# Mutations in a minibinder against citrate lyase subunit beta

The starting design is a 70-residue minibinder that lays its second helix across citrate lyase subunit beta from Pseudomonadota, with support from the preceding loop and the first helix. The structures and binding effects described here, however reasonable they look, are computed rather than measured.

Target sequence: MNTILRSLLFVPGSRPERFEKALGAGADLVCIDLEDAVLPNDKDSARDAVLKCVHQTQSLCVRINPVGSDAGEKDLQAFANAPLAPEVVMLAKCESAEDVLHAQRVIGNTSTRFLPLIETLKGVENAYQIASASKQVKHIMFGGADMASELRCDFSYQPLLFVRSQLVFAAAKANVGLIDVPFVDIKNEAGLVDETYKIKALGFSGKAAIHPCQIPVIHQTFMPTAEQIAYAEQVMAAVEGPDAGVVVVNNKMVDRPIILACQRILALVSNTSSNP

Starting design: MSQAERKLARLRRELAEYQRMYEEDAKKWAGVEYDDNDMGPGHPPFREIALEFIMIFYRKFIGLLEKYLA

Co-folded model of the target and the binder:
């Protein structure tokens, strides 16, 4: 069970001919979309194609239509009736803990994870309750395009910073990961690097992608440098040494926040050494 | 023209440009073989997918401004 989620690659559910290639593109998780990328008249056929794909491999995410909508309830019921459910179900426009619990009850197994997509004002207001609704929630995701529409602001870094910061707080309080919205200008590598660095610095744990060329940039940004790894190893060695009281590394006192950050670095390195 | 109206006009032009790219790519690559191992931003199947998502994002922003200005 892989809890590392640096990158999440979207694929339209209406494009089943693309599923296999997308699954091999190097993202930590592929998300097949049944929601906004699929026209209403195509949702039934896309759902059927997704069920066939899940039968071949469960190691994928599916973004379902909103819980409580006609299409969303059909999506959930199809997974409840199928022999296999996807490893992750992304809940579009998630607004409450009950949305998560409803999806959990309908699917009815303990191995499926839920990835609530927070993209409405009500969802932001309830973000902690959503993130902590179930042990099957390991990450939440920011839906910046829909949020910019709700706020009537630009889809860019600065206007969305307040909402991003609120979601960082909620995710940290719930001890779950937080995934950022895709960077849409696929030819602007410098812009992707800059935005990914900024949201990492803010407290995000990953970023969605709409093209495989974005994946190496995202992965490189979220991985610690060799210098950071070496420092984290020094800190953890000092903590385990004979001086249990005060920890000093490179002539600086090391306190609990530094120790926790170093533990997260080493956990990430350990988990990605088998999946680079 | 208001700032919102100028922004709407700009977004409509940018969406139209992406739509033209999508349609031109469909004609250009029809029946043409491509390297399955190419993961670059110009690779036809992935470029097509990315353009579809980009156009979805633009239509959402345009819809917001149209409602605001109505």
């Amino acid at each position: 069970m892989n809890t590392i989620l640096r990158s999440l690659l979207f694929v339209p559910g209406s494009r089943p001919e693309r599923f296999e290639k997308a699954l091999g593109a190097g993202a930590d998780l592929v998300c097949i979309d049944l929601e906004d990328a699929v026209l209403p008249n195509d949702k039934d056929s896309a759902r059927d194609a997704v069920l066939k794909c899940v039968h071949q491999t469960q190691s994928l995410c599916v973004r379902i239509n909103p819980v409580g909508s006609d299409a969303g309830e059909k999506d959930l019921q199809a997974f409840a009736n199928a022999p296999l459910a996807p490893e992750v179900v992304m809940l579009a426009k998630c607004e409450s803990a009950e949305d998560v619990l409803h999806a959990q009850r309908v699917i009815g197994n303990t191995s499926t994870r839920f990835l609530p997509l927070i993209e409405t004002l009500k969802g932001v207001e309830n973000a902690y309750q959503i993130a902590s609704a179930s042990k099957q929630v390991k990450h939440i995701m920011f839906g910046g395009a829909d949020m910019a529409s709700e706020l009537r602001c630009d889809f860019s870094y600065q206007p969305l910073l307040f909402v991003r910061s609120q979601l960082v707080f909620a995710a940290a309080k719930a001890n779950v990961g937080l995934i950022d919205v895709p960077f849409v200008d696929i030819k602007n590598e410098a812009g992707l690097v800059d935005e990914t660095y900024k949201i990492k610095a803010l407290g995000f744990s990953g970023k969605a992608a709409i093209h495989p060329c974005q994946i190496p940039v995202i992965h490189q940004t979220f991985m610690p440098t060799a210098e950071q790894i070496a420092y984290a190893e020094q800190v953890m060695a000092a903590v385990e040494g004979p001086d249990a009281g005060v920890v000093v590394v490179n002539n600086k006192m090391v306190d609990r926040p530094i120790i926790l950050a170093c533990q997260r670095i080493l956990a990430l390195v350990s988990n990605t050494s088998s999946n680079p | 023209m208001s700032q919102a109206e100028r922004k709407l006009a700009r977004l409509r032009r940018e969406l139209a440009e992406y739509q033209r790219m999508y349609e031109e790519d469909a004609k250009k690559w029809a029946g043409v073989e491509y390297d399955d191992n190419d993961m670059g931003p110009g690779h036809p199947p992935f470029r097509e997918i990315a353009l579809e998502f980009i156009m979805i994002f633009y239509r959402k922003f345009i819809g917001l401004l149209e409602k605001y200005l109505a």

Along the binder's second helix, Phe46, Ile49, Ala50, Phe53, Ile54 and Phe57 form a hydrophobic face over target residues that include Pro12, Val184, Ile186 and Ile210. Salt bridges flank this face: binder Glu48 and Glu52 pair with target Arg15, and binder Lys60 with target Asp36 and Asp146. The loop meets target Lys21 and His211, while Lys7 in the binder's first helix reaches target Asp154.

Each variant is built on the reference, the best design up to that point, and compared with it. The starting design is the first reference.

## R47V

Binder Arg47, in the second helix, lies near the like charge of target Lys187. Valine removes the charge and shortens the side chain.

Set against the reference, the R47V variant is predicted to be a weaker binder. It cannot be placed reliably on the target, so contacts offer no explanation. Valine's low helix propensity may cost more than any relief from repulsion returns. Arg47 stays.

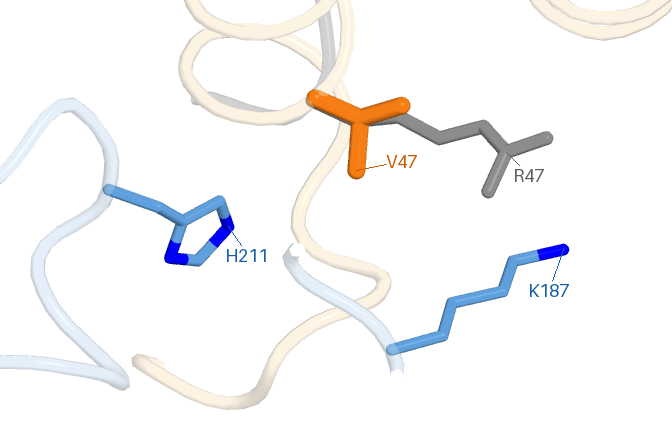
R47V near target Lys187 and His211, with the old side chain in gray, the new one in orange and target residues in blue. In every panel, a dashed line is a polar contact in that particular model; only those that persist from model to model count as bonds in the text.

## I54Y

Binder Ile54 rests against target Val184 and Ile210 in the middle of the hydrophobic face. Tyrosine brings a larger, aromatic side chain with a polar tip.

With I54Y in place, the binder is expected to bind less well. No dependable bound arrangement emerges. One possibility is that the ring is too bulky for a spot that accommodates isoleucine. The mutation is dropped.

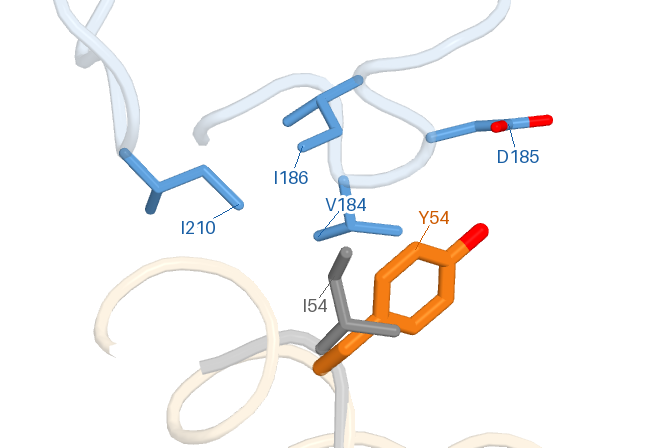
I54Y beside target Val184, Asp185, Ile186 and Ile210.

## A50N

One helical turn earlier, the methyl group of binder Ala50 sits among target Ile186, Ile210 and His211. Asparagine adds both size and polarity.

If the binder acquires A50N, the complex is predicted to be less stable. Its geometry is uncertain, but an amide between two isoleucines would probably be crowded and short of hydrogen-bond partners. The reference keeps alanine.

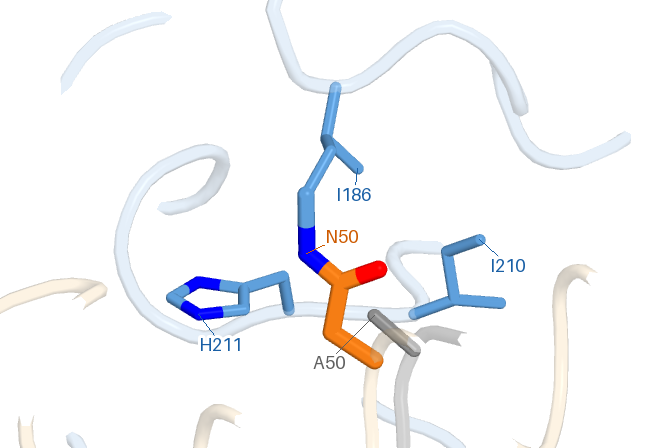
A50N among target Ile186, Ile210 and His211.

## I56Y

Binder Ile56, also in the second helix, leans on Asp36 and Ala37 in a target loop. This variant puts tyrosine there.

Predicted affinity after I56Y stands below that of the reference. The variant has no well-defined position on the target, so a poor fit of the long ring against that loop is only a guess. Ile56 is retained.

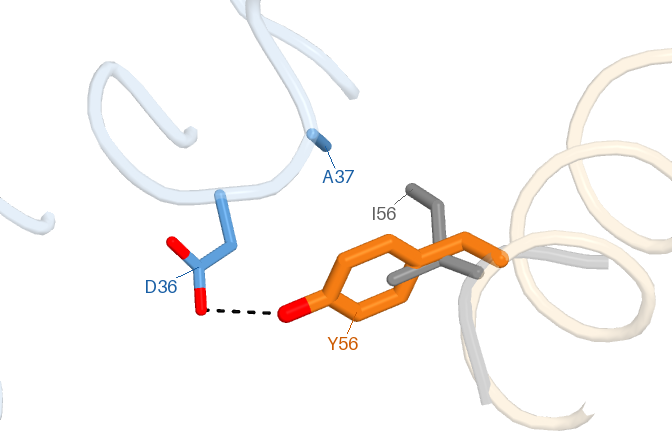
I56Y next to target Asp36 and Ala37.

## M39F

Met39, in the binder's loop, only grazes target Ala25, His211, Pro212 and Cys213. Phenylalanine exchanges its flexible chain for a rigid hydrophobic ring.

The M39F variant's computed affinity appears about the same as the reference's. The ring settles against target Lys21, Ala25 and Pro212. The site seems to accept either hydrophobic residue, and the closer contact brings no clear benefit. Met39 stays.

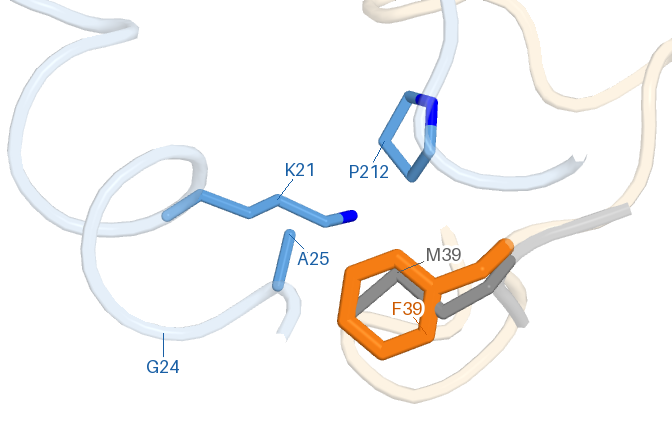
M39F with target Lys21, Gly24, Ala25 and Pro212.

## F61L

Binder Phe61, in the later part of the second helix, contacts target Ala145, Ala148 and Phe155. Leucine keeps the position hydrophobic with less bulk.

Compared with the reference, the F61L variant is a stronger binder in the prediction. Leu61 keeps the contact with target Phe155, while those with the alanines fall away in this structure. Added contact therefore does not explain the gain. Leucine may fit more easily beside the target helix, and it favors helical structure in the binder. F61L is carried forward in the new reference.

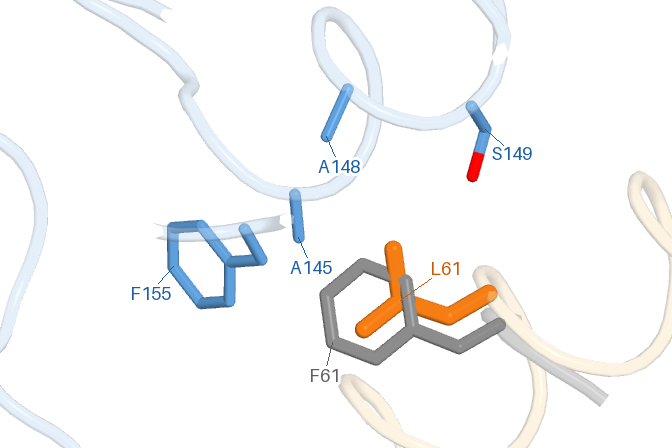
F61L facing target Ala145, Ala148, Ser149 and Phe155.

## F53Y

Binder Phe53 reaches from the second helix to target strand residues Phe10, Val11 and Pro12, as well as Ala37 and Ile210. Tyrosine adds a hydroxyl at the tip of the ring.

With F53Y in place, the binder is predicted to bind better. Tyr53 keeps most of those contacts, gives up the one with Val11 and forms a hydrogen bond to target Asp33. That bond is the likely benefit, since it serves a carboxylate at the end of an otherwise hydrophobic pocket.

Contacts also shift elsewhere. Binder Asp36 moves its salt bridge from target Lys21 to Arg18, binder Asn37 gains a hydrogen bond to target Lys21, and binder Ile49 meets target Arg15. Binder Tyr22 loses its hydrogen bond to target Arg15, and binder Glu48 its salt bridge to target Arg18. The reference now carries F53Y and F61L.

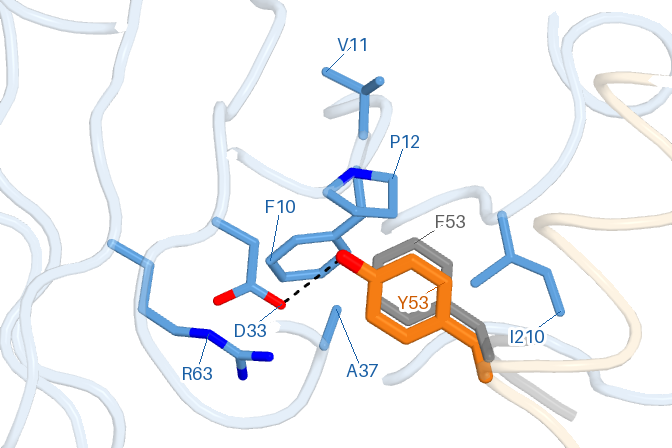
F53Y surrounded by target Phe10, Val11, Pro12, Asp33, Ala37, Arg63 and Ile210.

## F57Y

One turn along, binder Phe57 lies against target Ala145, Phe155, Pro182 and Val184. It receives the same added hydroxyl.

Once the binder acquires F57Y, the modelled complex is about as stable as before. Tyr57 still meets target Ala145, Phe155 and Val184, but no longer Pro182. The hydroxyl finds no hydrogen-bond partner on the target, which may be why it adds nothing. Phe57 remains.

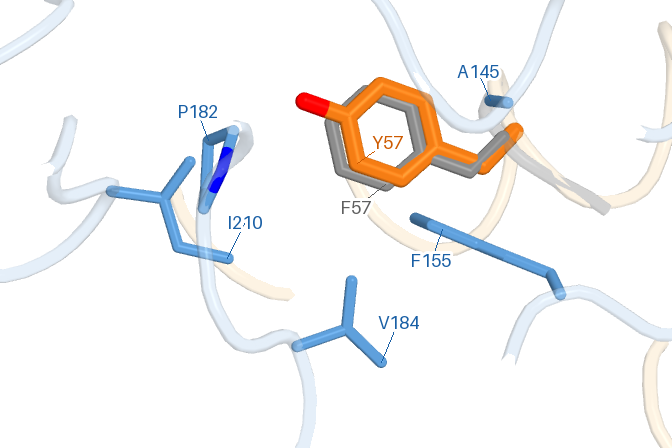
F57Y with target Ala145, Phe155, Pro182, Val184 and Ile210.

## L64G

Binder Leu64, toward the end of the second helix, contacts target Ser149 and Glu150. Glycine removes the side chain entirely.

Predicted affinity after L64G stands far above that of the reference. Gly64 only brushes target Ser149 and Arg152, but neighboring binder Leu65 now rests against Arg152. Glycine usually destabilizes a helix, so a gain this large suggests that leucine obstructs a closer approach, or that some flexibility helps the helix end settle. L64G joins F53Y and F61L in the reference.

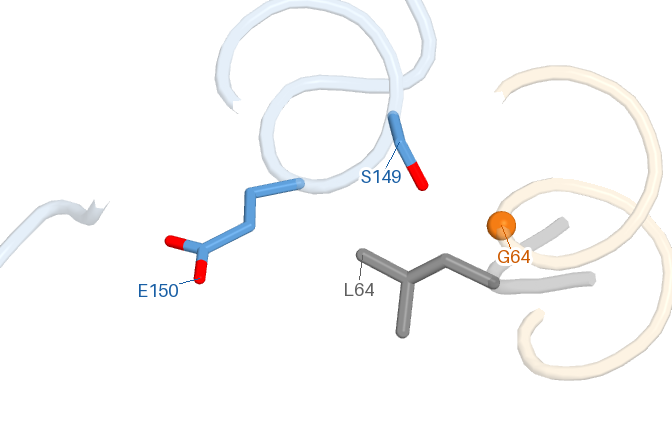
L64G opposite target Ser149 and Glu150.

## A50V

Binder Ala50 still sits among target Ile186, Ile210 and His211. Valine enlarges it while keeping it nonpolar.

Carrying A50V, the binder is expected to bind the target worse. Val50 touches the same residues, but binder Tyr53 loses its packing against target Asp33, and binder Ile54 its contact with target Ile210. The extra bulk plausibly props the helix away from the surface. Together with A50N, this points to a size limit regardless of polarity. Alanine is kept.

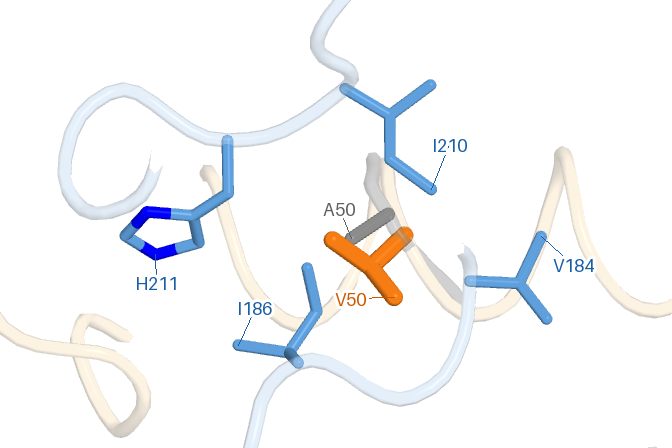
A50V amid target Val184, Ile186, Ile210 and His211.

## M39E

In the current reference, binder loop residue Met39 lies against target Lys21, Ala25 and Pro212. Glutamate introduces a negative charge.

The M39E variant's modelled affinity appears lower than the reference's. Glu39 makes only glancing contact with target Lys21, His211 and Cys213, and the salt bridge from binder Asp36 to target Arg18 disappears. Since phenylalanine is tolerated in an earlier variant, this patch seems to prefer a nonpolar side chain despite the nearby lysine. The mutation is not kept.

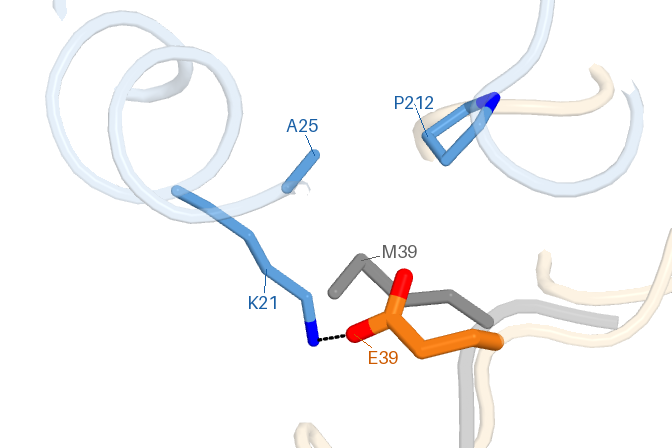
M39E near target Lys21, Ala25 and Pro212.

## N37A

Binder Asn37, in the same loop, hydrogen-bonds to target Lys21. Alanine removes its amide.

Measured against nothing but the computed reference, the N37A variant is predicted to bind more weakly. Ala37 has no lasting contact with the target. Binder Asp36 also loses its salt bridge to target Arg18, and binder Met39 leaves target Ala25. Asparagine probably helps hold this whole stretch of loop in position, and it stays.

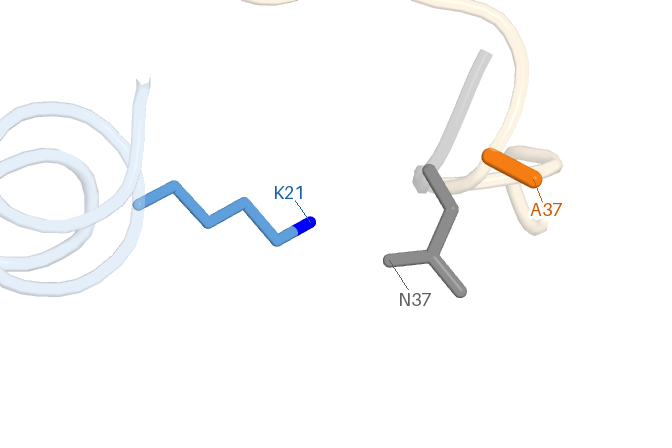
N37A beside target Lys21.

## P41V

Binder Pro41, further along the loop, touches target Cys213. Valine frees the backbone from the proline ring and supplies a branched side chain.

With P41V in place, the binder is predicted to bind about equally well. Val41 keeps the Cys213 contact, reaches target Ile186 and Lys187, and makes a backbone hydrogen bond to target His211. These additions may be offset by the loss of proline's rigidity. The reference is unchanged.

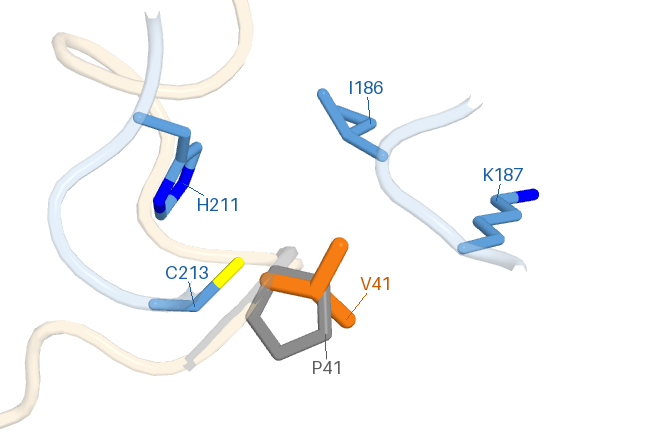
P41V with target Ile186, Lys187, His211 and Cys213.

## P45W

Binder Pro45, at the start of the second helix, contacts target Arg18. Tryptophan places a much larger ring system there.

If the binder takes on P45W, the complex is expected to be less stable. Trp45 lies against target Arg18 and Lys21, and binder Glu48 regains its salt bridge to Arg18. However, the binder's loop loses the links from its Asp36, Asn37 and Met39 to target Arg18, Lys21 and Ala25, respectively. The indole likely displaces the loop from the target helix. Pro45 is retained.

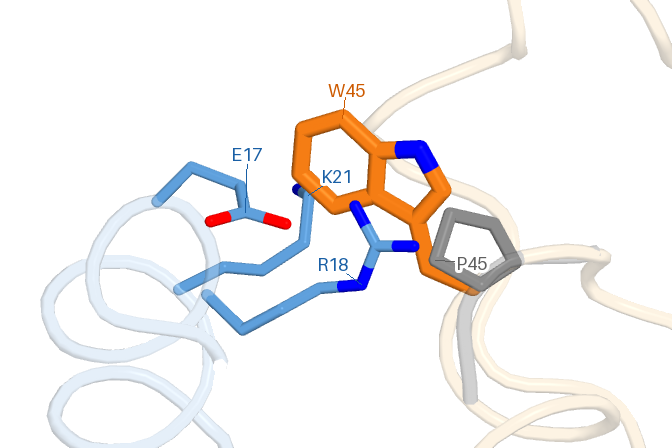
P45W alongside target Glu17, Arg18 and Lys21.

## The design with F53Y, F61L and L64G

The best design of the series carries these three mutations. Its predicted binding is far better than that of the starting design, and its interface is modelled with confidence.

Final design: MSQAERKLARLRRELAEYQRMYEEDAKKWAGVEYDDNDMGPGHPPFREIALEYIMIFYRKLIGGLEKYLA

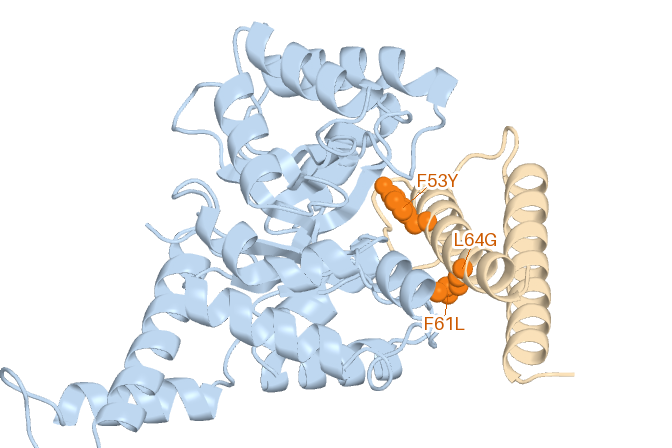
The whole final complex, with the target in pale blue, the binder in pale orange and the changes F53Y, F61L and L64G as orange spheres.

## What the predictions favor against this target

The binder's second helix carries the interface, and the predictions favor side chains closely matched to the space available along it. Position 50 does best as alanine, with both asparagine and valine worse. Positions 54 and 56 prefer isoleucine to tyrosine. Tyrosine is favored at 53, where its hydroxyl reaches target Asp33, while either phenylalanine or tyrosine serves at 57. Further along, less bulk is favored: leucine at 61 and especially glycine at 64, with binder Leu65 and Tyr68 lying against target Arg152.

In the binder's loop, the predictions favor a hydrogen-bonding asparagine at 37 and a hydrophobic residue at 39, while 41 accepts proline or valine. The final model also retains salt bridges from binder Glu48 and Glu52 to target Arg15, from binder Lys60 to target Asp36 and Asp146, and from binder Lys7 to target Asp154, although no variant tests them.

The changes to avoid are added bulk at 50, 54 or 56, a negative charge at 39, removal of the amide at 37, a large ring at 45 and valine in place of Arg47. Across these predictions, a side chain that lets the helix and loop seat together appears to matter more than one that adds contacts of its own.